Interviewer: What is the target, and where does the binder sit?

Designer: It is RelE, the toxin of a bacterial addiction module. The site covers its N-terminal strand, the helices that follow, and a hydrophobic patch on its C-terminal helix. Every structure and outcome here is a computer prediction, not a measurement.

Interviewer: Here is the target sequence: MRVFKTKPFTRFARKEGINDAKLVEAVLEMEKGLDVVDMGGGLFKKRVARPGGGKRGGYRTAIAYREGMRSVFLHGFPKNDKANLTDEELAQLKKFAKLYL

And here is the starting design, a 79-residue minibinder: MTDEEKRAIVEALQNAFLARVKEIRKLPIGFDEEDRLEDEAEAEIKAEFLKAIAGASPEDRAALEELFDVFMLVNHPIQ

Co-folded model of the target and the binder:
């Protein structure tokens, strides 16, 4: 199974200091059903915990996933702001997942 | 054109783009320069795409362009 990032997510990960090993770990957790919400159409919302972090929690991400094929990190949420997608954001991410997967 | 044929064209170009990205990532340069080179590679791949689909029907071209835009957002393999 291949793991990828989009261009916007790559910039988010650089800004937040999230390395690729942490992202692979998050996909493995998602496959076990840990800290993940199925949003339909192959789109998932996954929480990525910070090591040794404070009480602010970790990063919330959106992933397009097809078991045995591929996973793509699409979107990252700032930890103290937008915890939920707007209807427009969700529609765009679902459209991406429909076309890509 | 079938959906499978459209995806095959776009996927081949994405693979070429990702191969370019992997080579750029080997260079001893900062993120800003890396991003500039990746943007240049993306533009070159887009030019190839537009040439490849020029003979397709307007309907097929529109569908191909939508797929291309989606696939080219995926710019960084992890695993």

How do they meet?

Designer: Binder residues 75 to 79 form a strand that pairs with target Val3 and Lys5. In the binder's second helix, Glu34 and Asp35 form salt bridges with target Arg14, as Asp39 and Glu42 do with target Lys7. Its third helix covers target Phe96, Leu99 and Tyr100. This design is our first running best.

Interviewer: Consider the binder mutation L73Y. Does it raise, lower or preserve binding?

Designer: It lowers predicted binding, so Leu73 stays. At the end of the third helix, leucine rests on target Phe96 and makes a backbone hydrogen bond with target Lys7. Tyrosine keeps both and reaches target Thr6 and Pro8, but binder Leu67 and Val74 lose target Leu99 and Phe96, respectively. The larger ring may unsettle neighbouring packing.

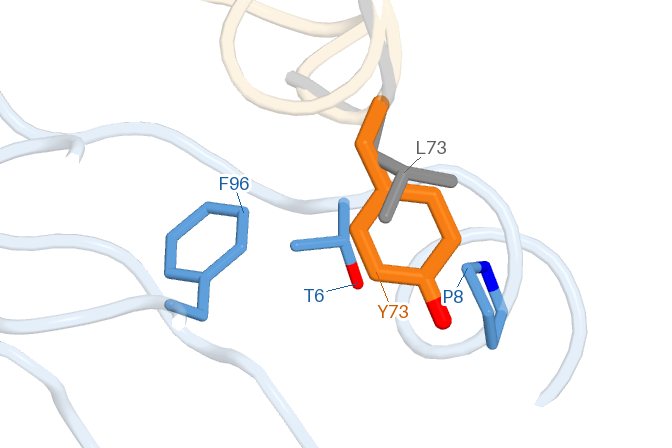
L73Y, with the old side chain in gray, the new in orange, and target Thr6, Pro8 and Phe96 in blue. Each close-up shows one of several predicted models, with close polar atoms joined by dashes; the text goes by what most predictions agree on, which may be fewer bonds.

Interviewer: Tell me whether the Q79L variant gains or loses affinity.

Designer: It gains predicted affinity and becomes the running best. This terminal residue keeps its backbone pairing and packing with target Val3, while giving up target Arg2 and Val24. Binder His76 gains a hydrogen bond to target Asp20. Leucine plausibly suits the nonpolar valine better than glutamine does.

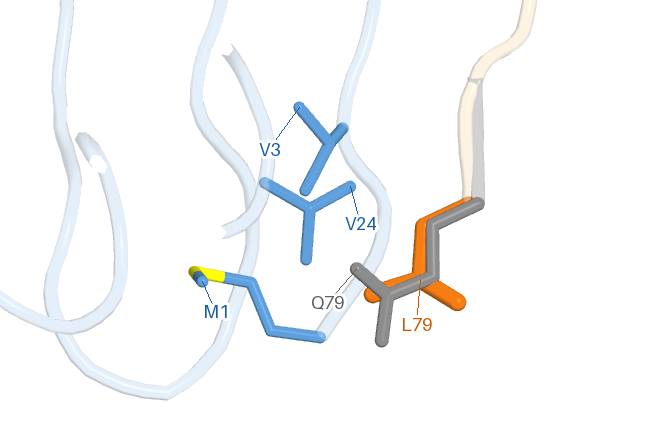
Q79L beside target Met1, Val3 and Val24.

Interviewer: Would Q14M+N75E tighten or loosen the grip?

Designer: Loosen it greatly, the model says. Binder Gln14 only grazes target Tyr100, and methionine finds no lasting partner. In the strand, Glu75 loses asparagine's hydrogen bond to the backbone of target Lys7, and binder His76 lets go of target Lys5 and Asp20. Glutamate's inability to donate that bond may disrupt the pairing, though neither mutation is tested alone.

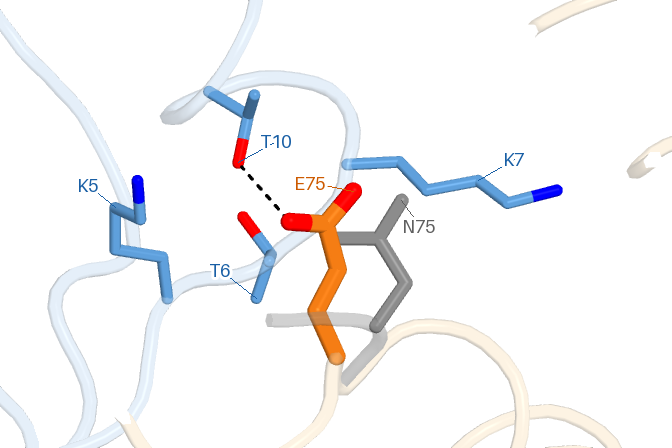
N75E with target Lys5, Thr6, Lys7 and Thr10.

Interviewer: What happens to affinity when I29V is introduced?

Designer: Predicted affinity holds steady. Neither side chain at this loop position keeps in touch with the target, which probably explains it. A tie leaves the running best as it is.

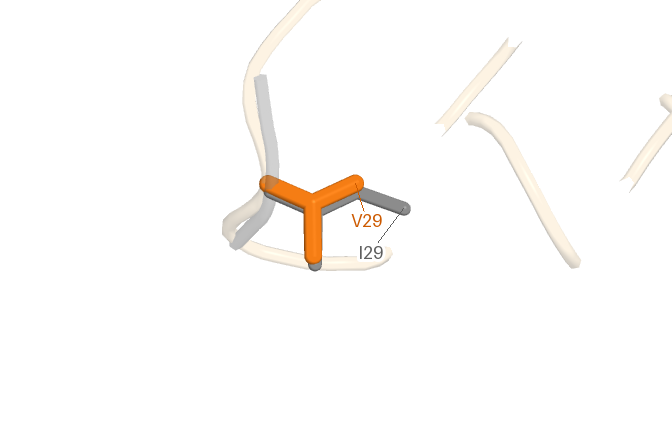
I29V, with no target residue near enough to draw.

Interviewer: Quick question: does V70I make it bind better?

Designer: No, modelled binding stays about the same. Valine in the third helix touches target Phe96, Leu99 and Tyr100. Isoleucine keeps the first two, which seems sufficient.

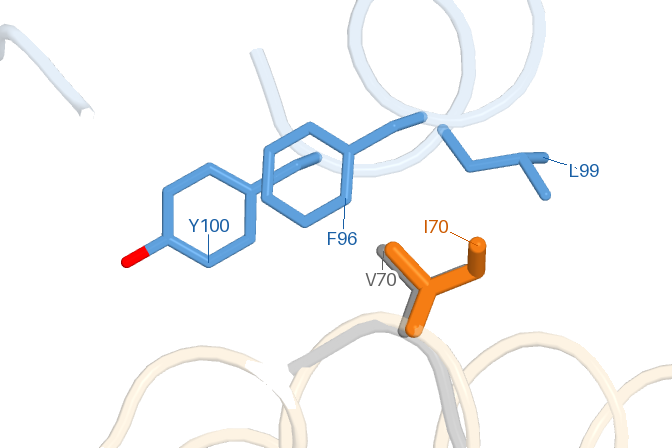
V70I against target Phe96, Leu99 and Tyr100.

Interviewer: Consider F31E+H76I. Is binding raised, lowered or preserved?

Designer: Sharply lowered, in the prediction. Phe31, in the binder's second helix, lies against target Arg14, whereas glutamate hardly reaches it despite the opposite charge. Binder Ile76 keeps the pairing with target Lys5 and adds target Thr10, but cannot hydrogen bond to target Asp20. Either mutation could be responsible, and both are dropped.

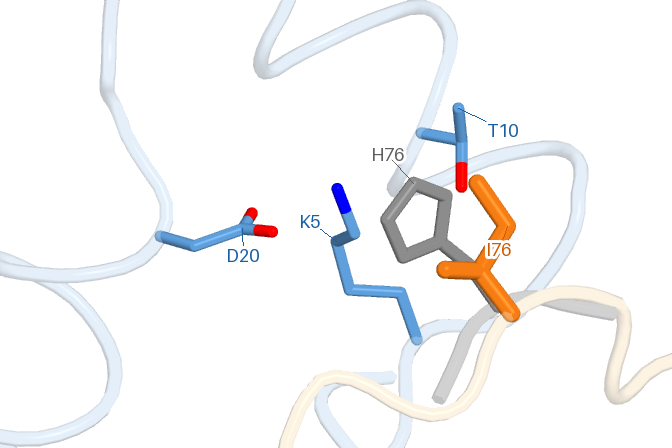
H76I with target Lys5, Thr10 and Asp20.

Interviewer: Does the F31L+L67E variant gain or lose affinity?

Designer: It loses a great deal of predicted affinity. The model cannot place this variant reliably, so its contacts are unknown. Binder Phe31 ordinarily meets target Arg14, and binder Leu67 meets target Leu99. A charge beside that hydrophobic patch could be costly, but so could removing the ring.

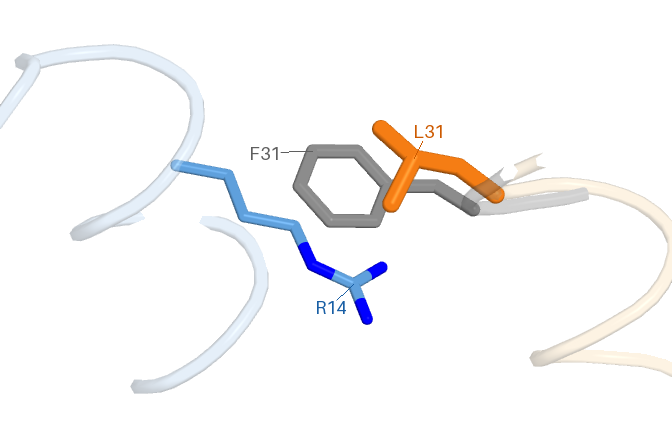
F31L, overlaid on the earlier design's pose, with target Arg14.

Interviewer: Would E66R tighten or loosen the grip?

Designer: Neither, by the prediction. Glu66, in the binder's third helix, forms a salt bridge with target Lys95 and touches target Leu99. Arginine holds neither, so these contacts appear dispensable.

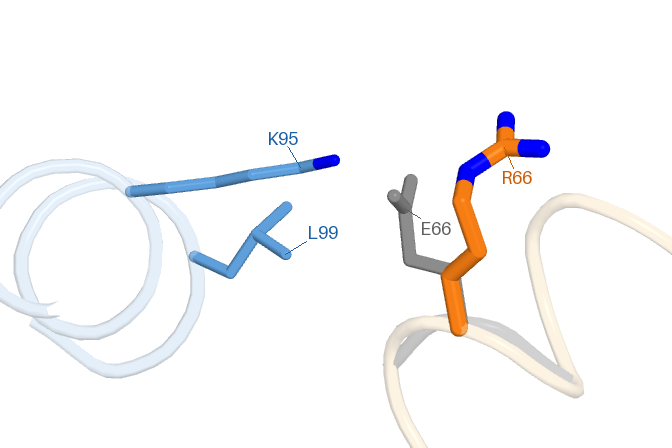
E66R near target Lys95 and Leu99.

Interviewer: What happens to affinity with V70A?

Designer: Computed affinity holds steady. Alanine loses target Tyr100 but still meets target Phe96 and Leu99, while binder Leu73 picks up target Thr6 and Pro8. Bulk at position 70 seems to matter little.

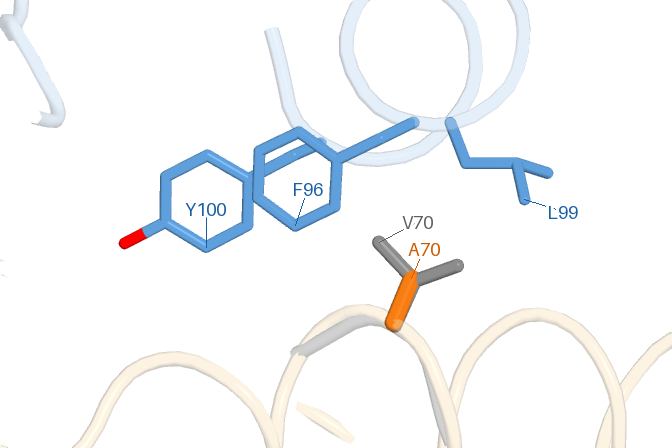
V70A with target Phe96, Leu99 and Tyr100.

Interviewer: Does F31Y+H76R make it bind better?

Designer: Yes, predicted binding goes up, and both join Q79L in the running best. Binder Tyr31 keeps an aromatic ring against target Arg14. Binder Arg76 retains target Lys5 and trades the bond to target Asp20 for packing against target Thr10, despite approaching the positive target Arg14. Binder Gln14 also gains a hydrogen bond to target Tyr100. This round cannot assign the credit to either mutation.

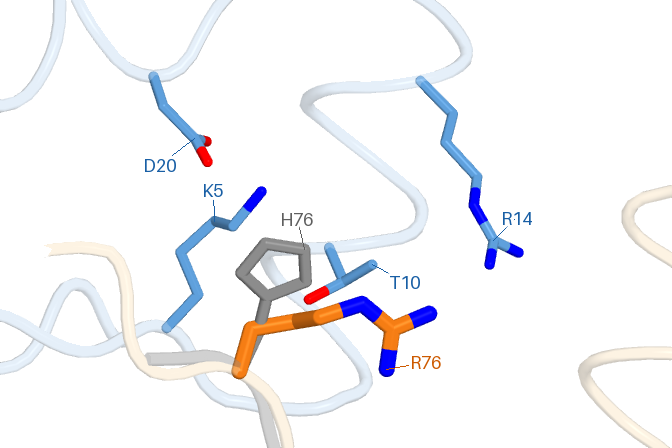
H76R among target Lys5, Thr10, Arg14 and Asp20.

Interviewer: Consider F71M. Does it raise, lower or preserve binding?

Designer: It lowers modelled binding. Both side chains reach from the third helix to target Tyr100, so the contacts alone do not explain it. Perhaps a rigid aromatic ring fits that tyrosine better than a flexible chain.

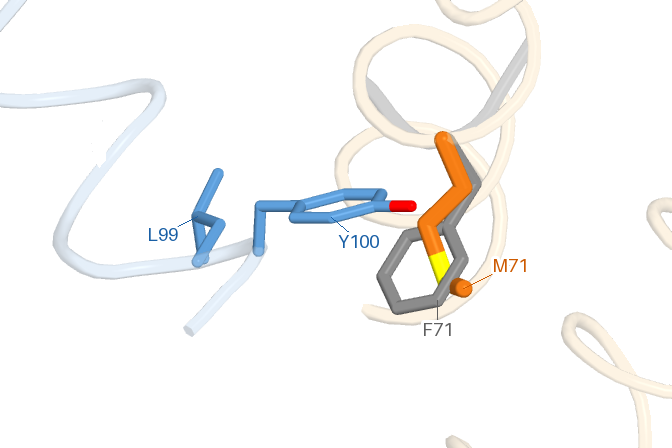
F71M beside target Leu99 and Tyr100.

Interviewer: Tell me whether V70T gains or loses affinity.

Designer: Neither; predicted affinity is essentially unchanged. Threonine resembles valine in shape and keeps target Phe96 and Leu99, though not target Tyr100. The position apparently tolerates a hydroxyl.

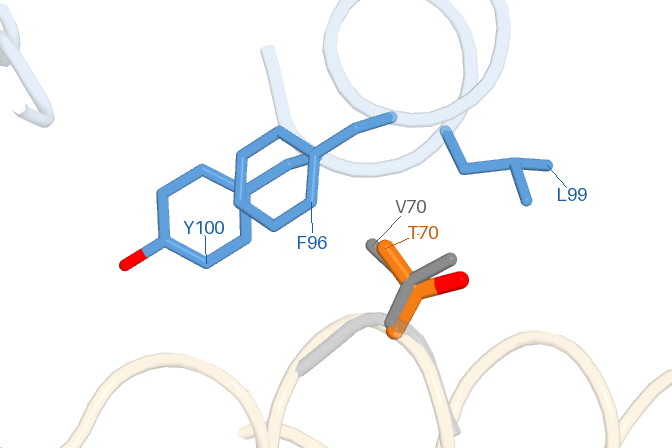
V70T against target Phe96, Leu99 and Tyr100.

Interviewer: Would E66L+F71Y tighten or loosen the grip?

Designer: Neither is expected, so the pair is not kept. Binder Leu66 touches target Leu99 but loses the salt bridge to target Lys95, and binder Tyr71 stays against target Tyr100. That fits a preference for a ring at 71, although the two mutations could offset each other.

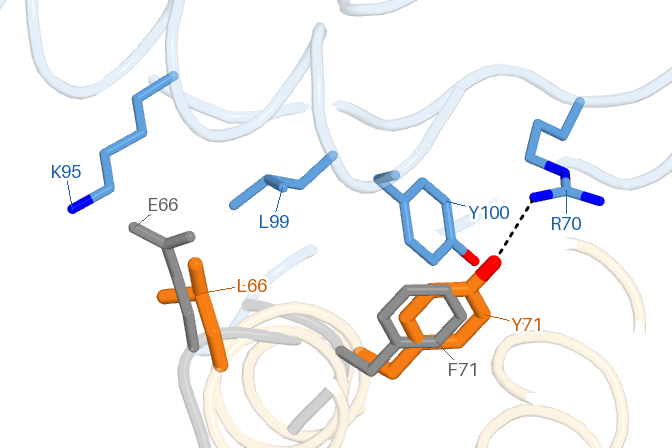
E66L+F71Y with target Arg70, Lys95, Leu99 and Tyr100.

Interviewer: What happens to affinity when E34L is introduced?

Designer: Predicted affinity falls steeply. Binder Glu34 forms a salt bridge with target Arg14, and leucine makes no stable contact in its place. Binder Arg76 also comes near the like charge of target Lys5. The acid probably helps balance this strongly positive region.

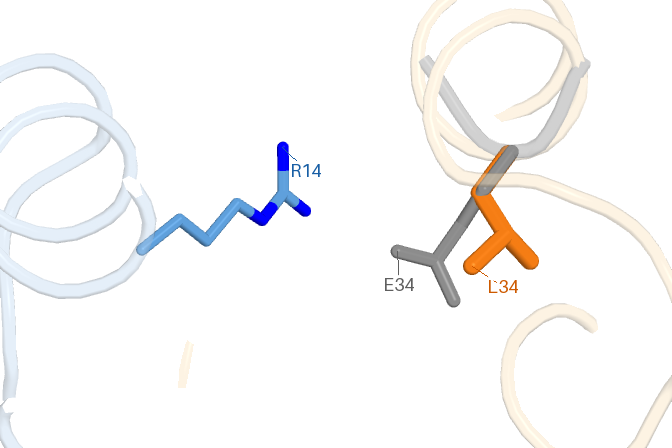
E34L near target Arg14.

Interviewer: Quick question: does P77R improve binding?

Designer: Yes, computed binding goes up, and it joins the running best. Proline in the binder's strand touches target Phe4; arginine keeps that and also lies along target Arg2, despite their shared charge. Binder Ile78 gains packing with target Val24, and binder Gln14 with target Tyr100. The longer side chain may help, as may freeing the strand from proline's constrained backbone.

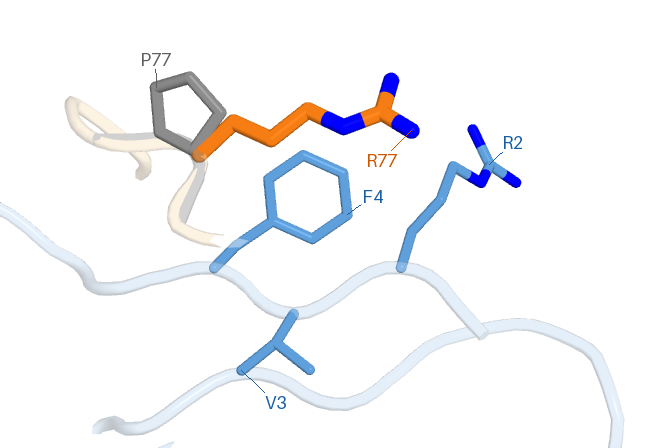
P77R with target Arg2, Val3 and Phe4.

Interviewer: Consider V70I on this running best. Does it raise, lower or preserve binding?

Designer: It preserves predicted binding. This time isoleucine keeps all of valine's partners, target Phe96, Leu99 and Tyr100, yet the extra carbon brings no evident benefit. Valine stays.

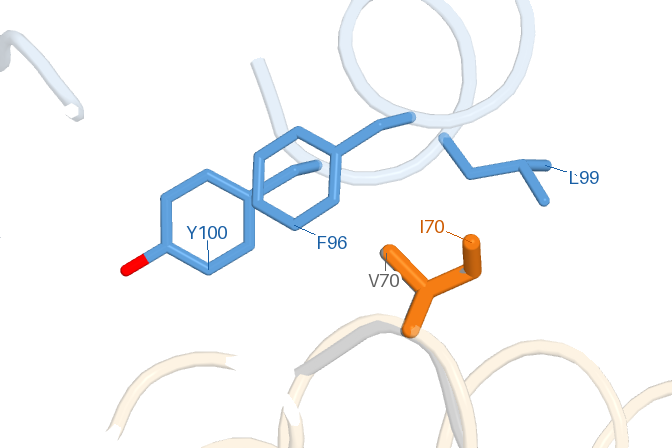
V70I beside target Phe96, Leu99 and Tyr100.

Interviewer: Does the F71I variant gain or lose affinity?

Designer: It loses affinity in the model. Isoleucine still touches target Tyr100, but binder Gln14 and Val70 no longer pack there, and a new salt bridge from binder Glu11 to target Arg70 does not make up the loss. As with methionine, hydrophobicity without a ring seems insufficient.

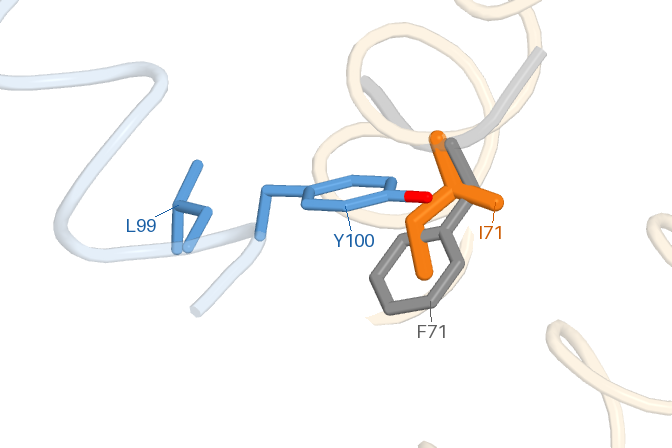
F71I with target Leu99 and Tyr100.

Interviewer: Would Q14Y+R76Q tighten or loosen the grip?

Designer: Neither, as predicted, so the running best stands. Binder Tyr14, in the first helix, reproduces glutamine's hydrogen bond and packing with target Tyr100. Binder Gln76 loses target Thr10, but avoids the like charge of target Arg14 and adds a hydrogen bond to target Lys5. These exchanges may roughly cancel.

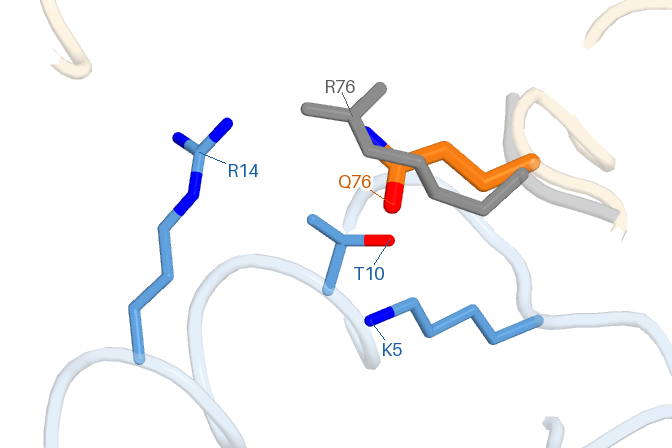
R76Q with target Lys5, Thr10 and Arg14.

Interviewer: Which design is best overall?

Designer: The one carrying F31Y+H76R+P77R+Q79L. It is predicted to bind far better than the start, with a confidently modelled interface. Its sequence is: MTDEEKRAIVEALQNAFLARVKEIRKLPIGYDEEDRLEDEAEAEIKAEFLKAIAGASPEDRAALEELFDVFMLVNRRIL

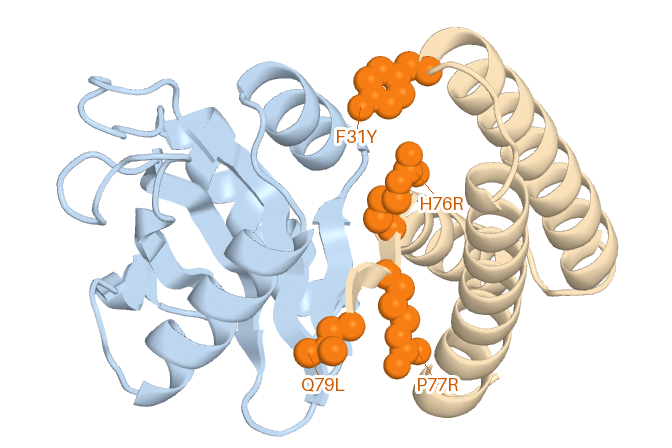
The whole final complex, with the target pale blue, the binder pale orange, and side chains that differ from the start as orange spheres.

Interviewer: So what does this target want from a binder?

Designer: The predictions favor three features. The first is a strand paired with target Val3 and Lys5, with asparagine at binder position 75 for hydrogen bonding, arginine over proline at 77, and nonpolar side chains at 78 and 79. Arginine at 76 is favored together with tyrosine at 31, though it may not be essential.

The second is an acidic helix facing target Lys7 and Arg14. Binder Glu34 has the clearest support, while binder Asp35, Asp39 and Glu42 form salt bridges whose worth is untested. An aromatic ring at 31 looks useful, but that evidence comes only from paired mutations.

The third is hydrophobic cover for target Phe96, Leu99 and Tyr100, with an aromatic ring at binder position 71 and leucine at 73 and probably 67. Binder positions 66 and 70 tolerate every replacement tried, without a predicted gain.

The predictions argue against replacing the acid at binder position 34 with leucine, removing the ring at 71, or putting tyrosine at 73. Less certainly, they disfavor glutamate at 31, 67 or 75, so even on this positive target, negative charge seems to help only where it is well placed.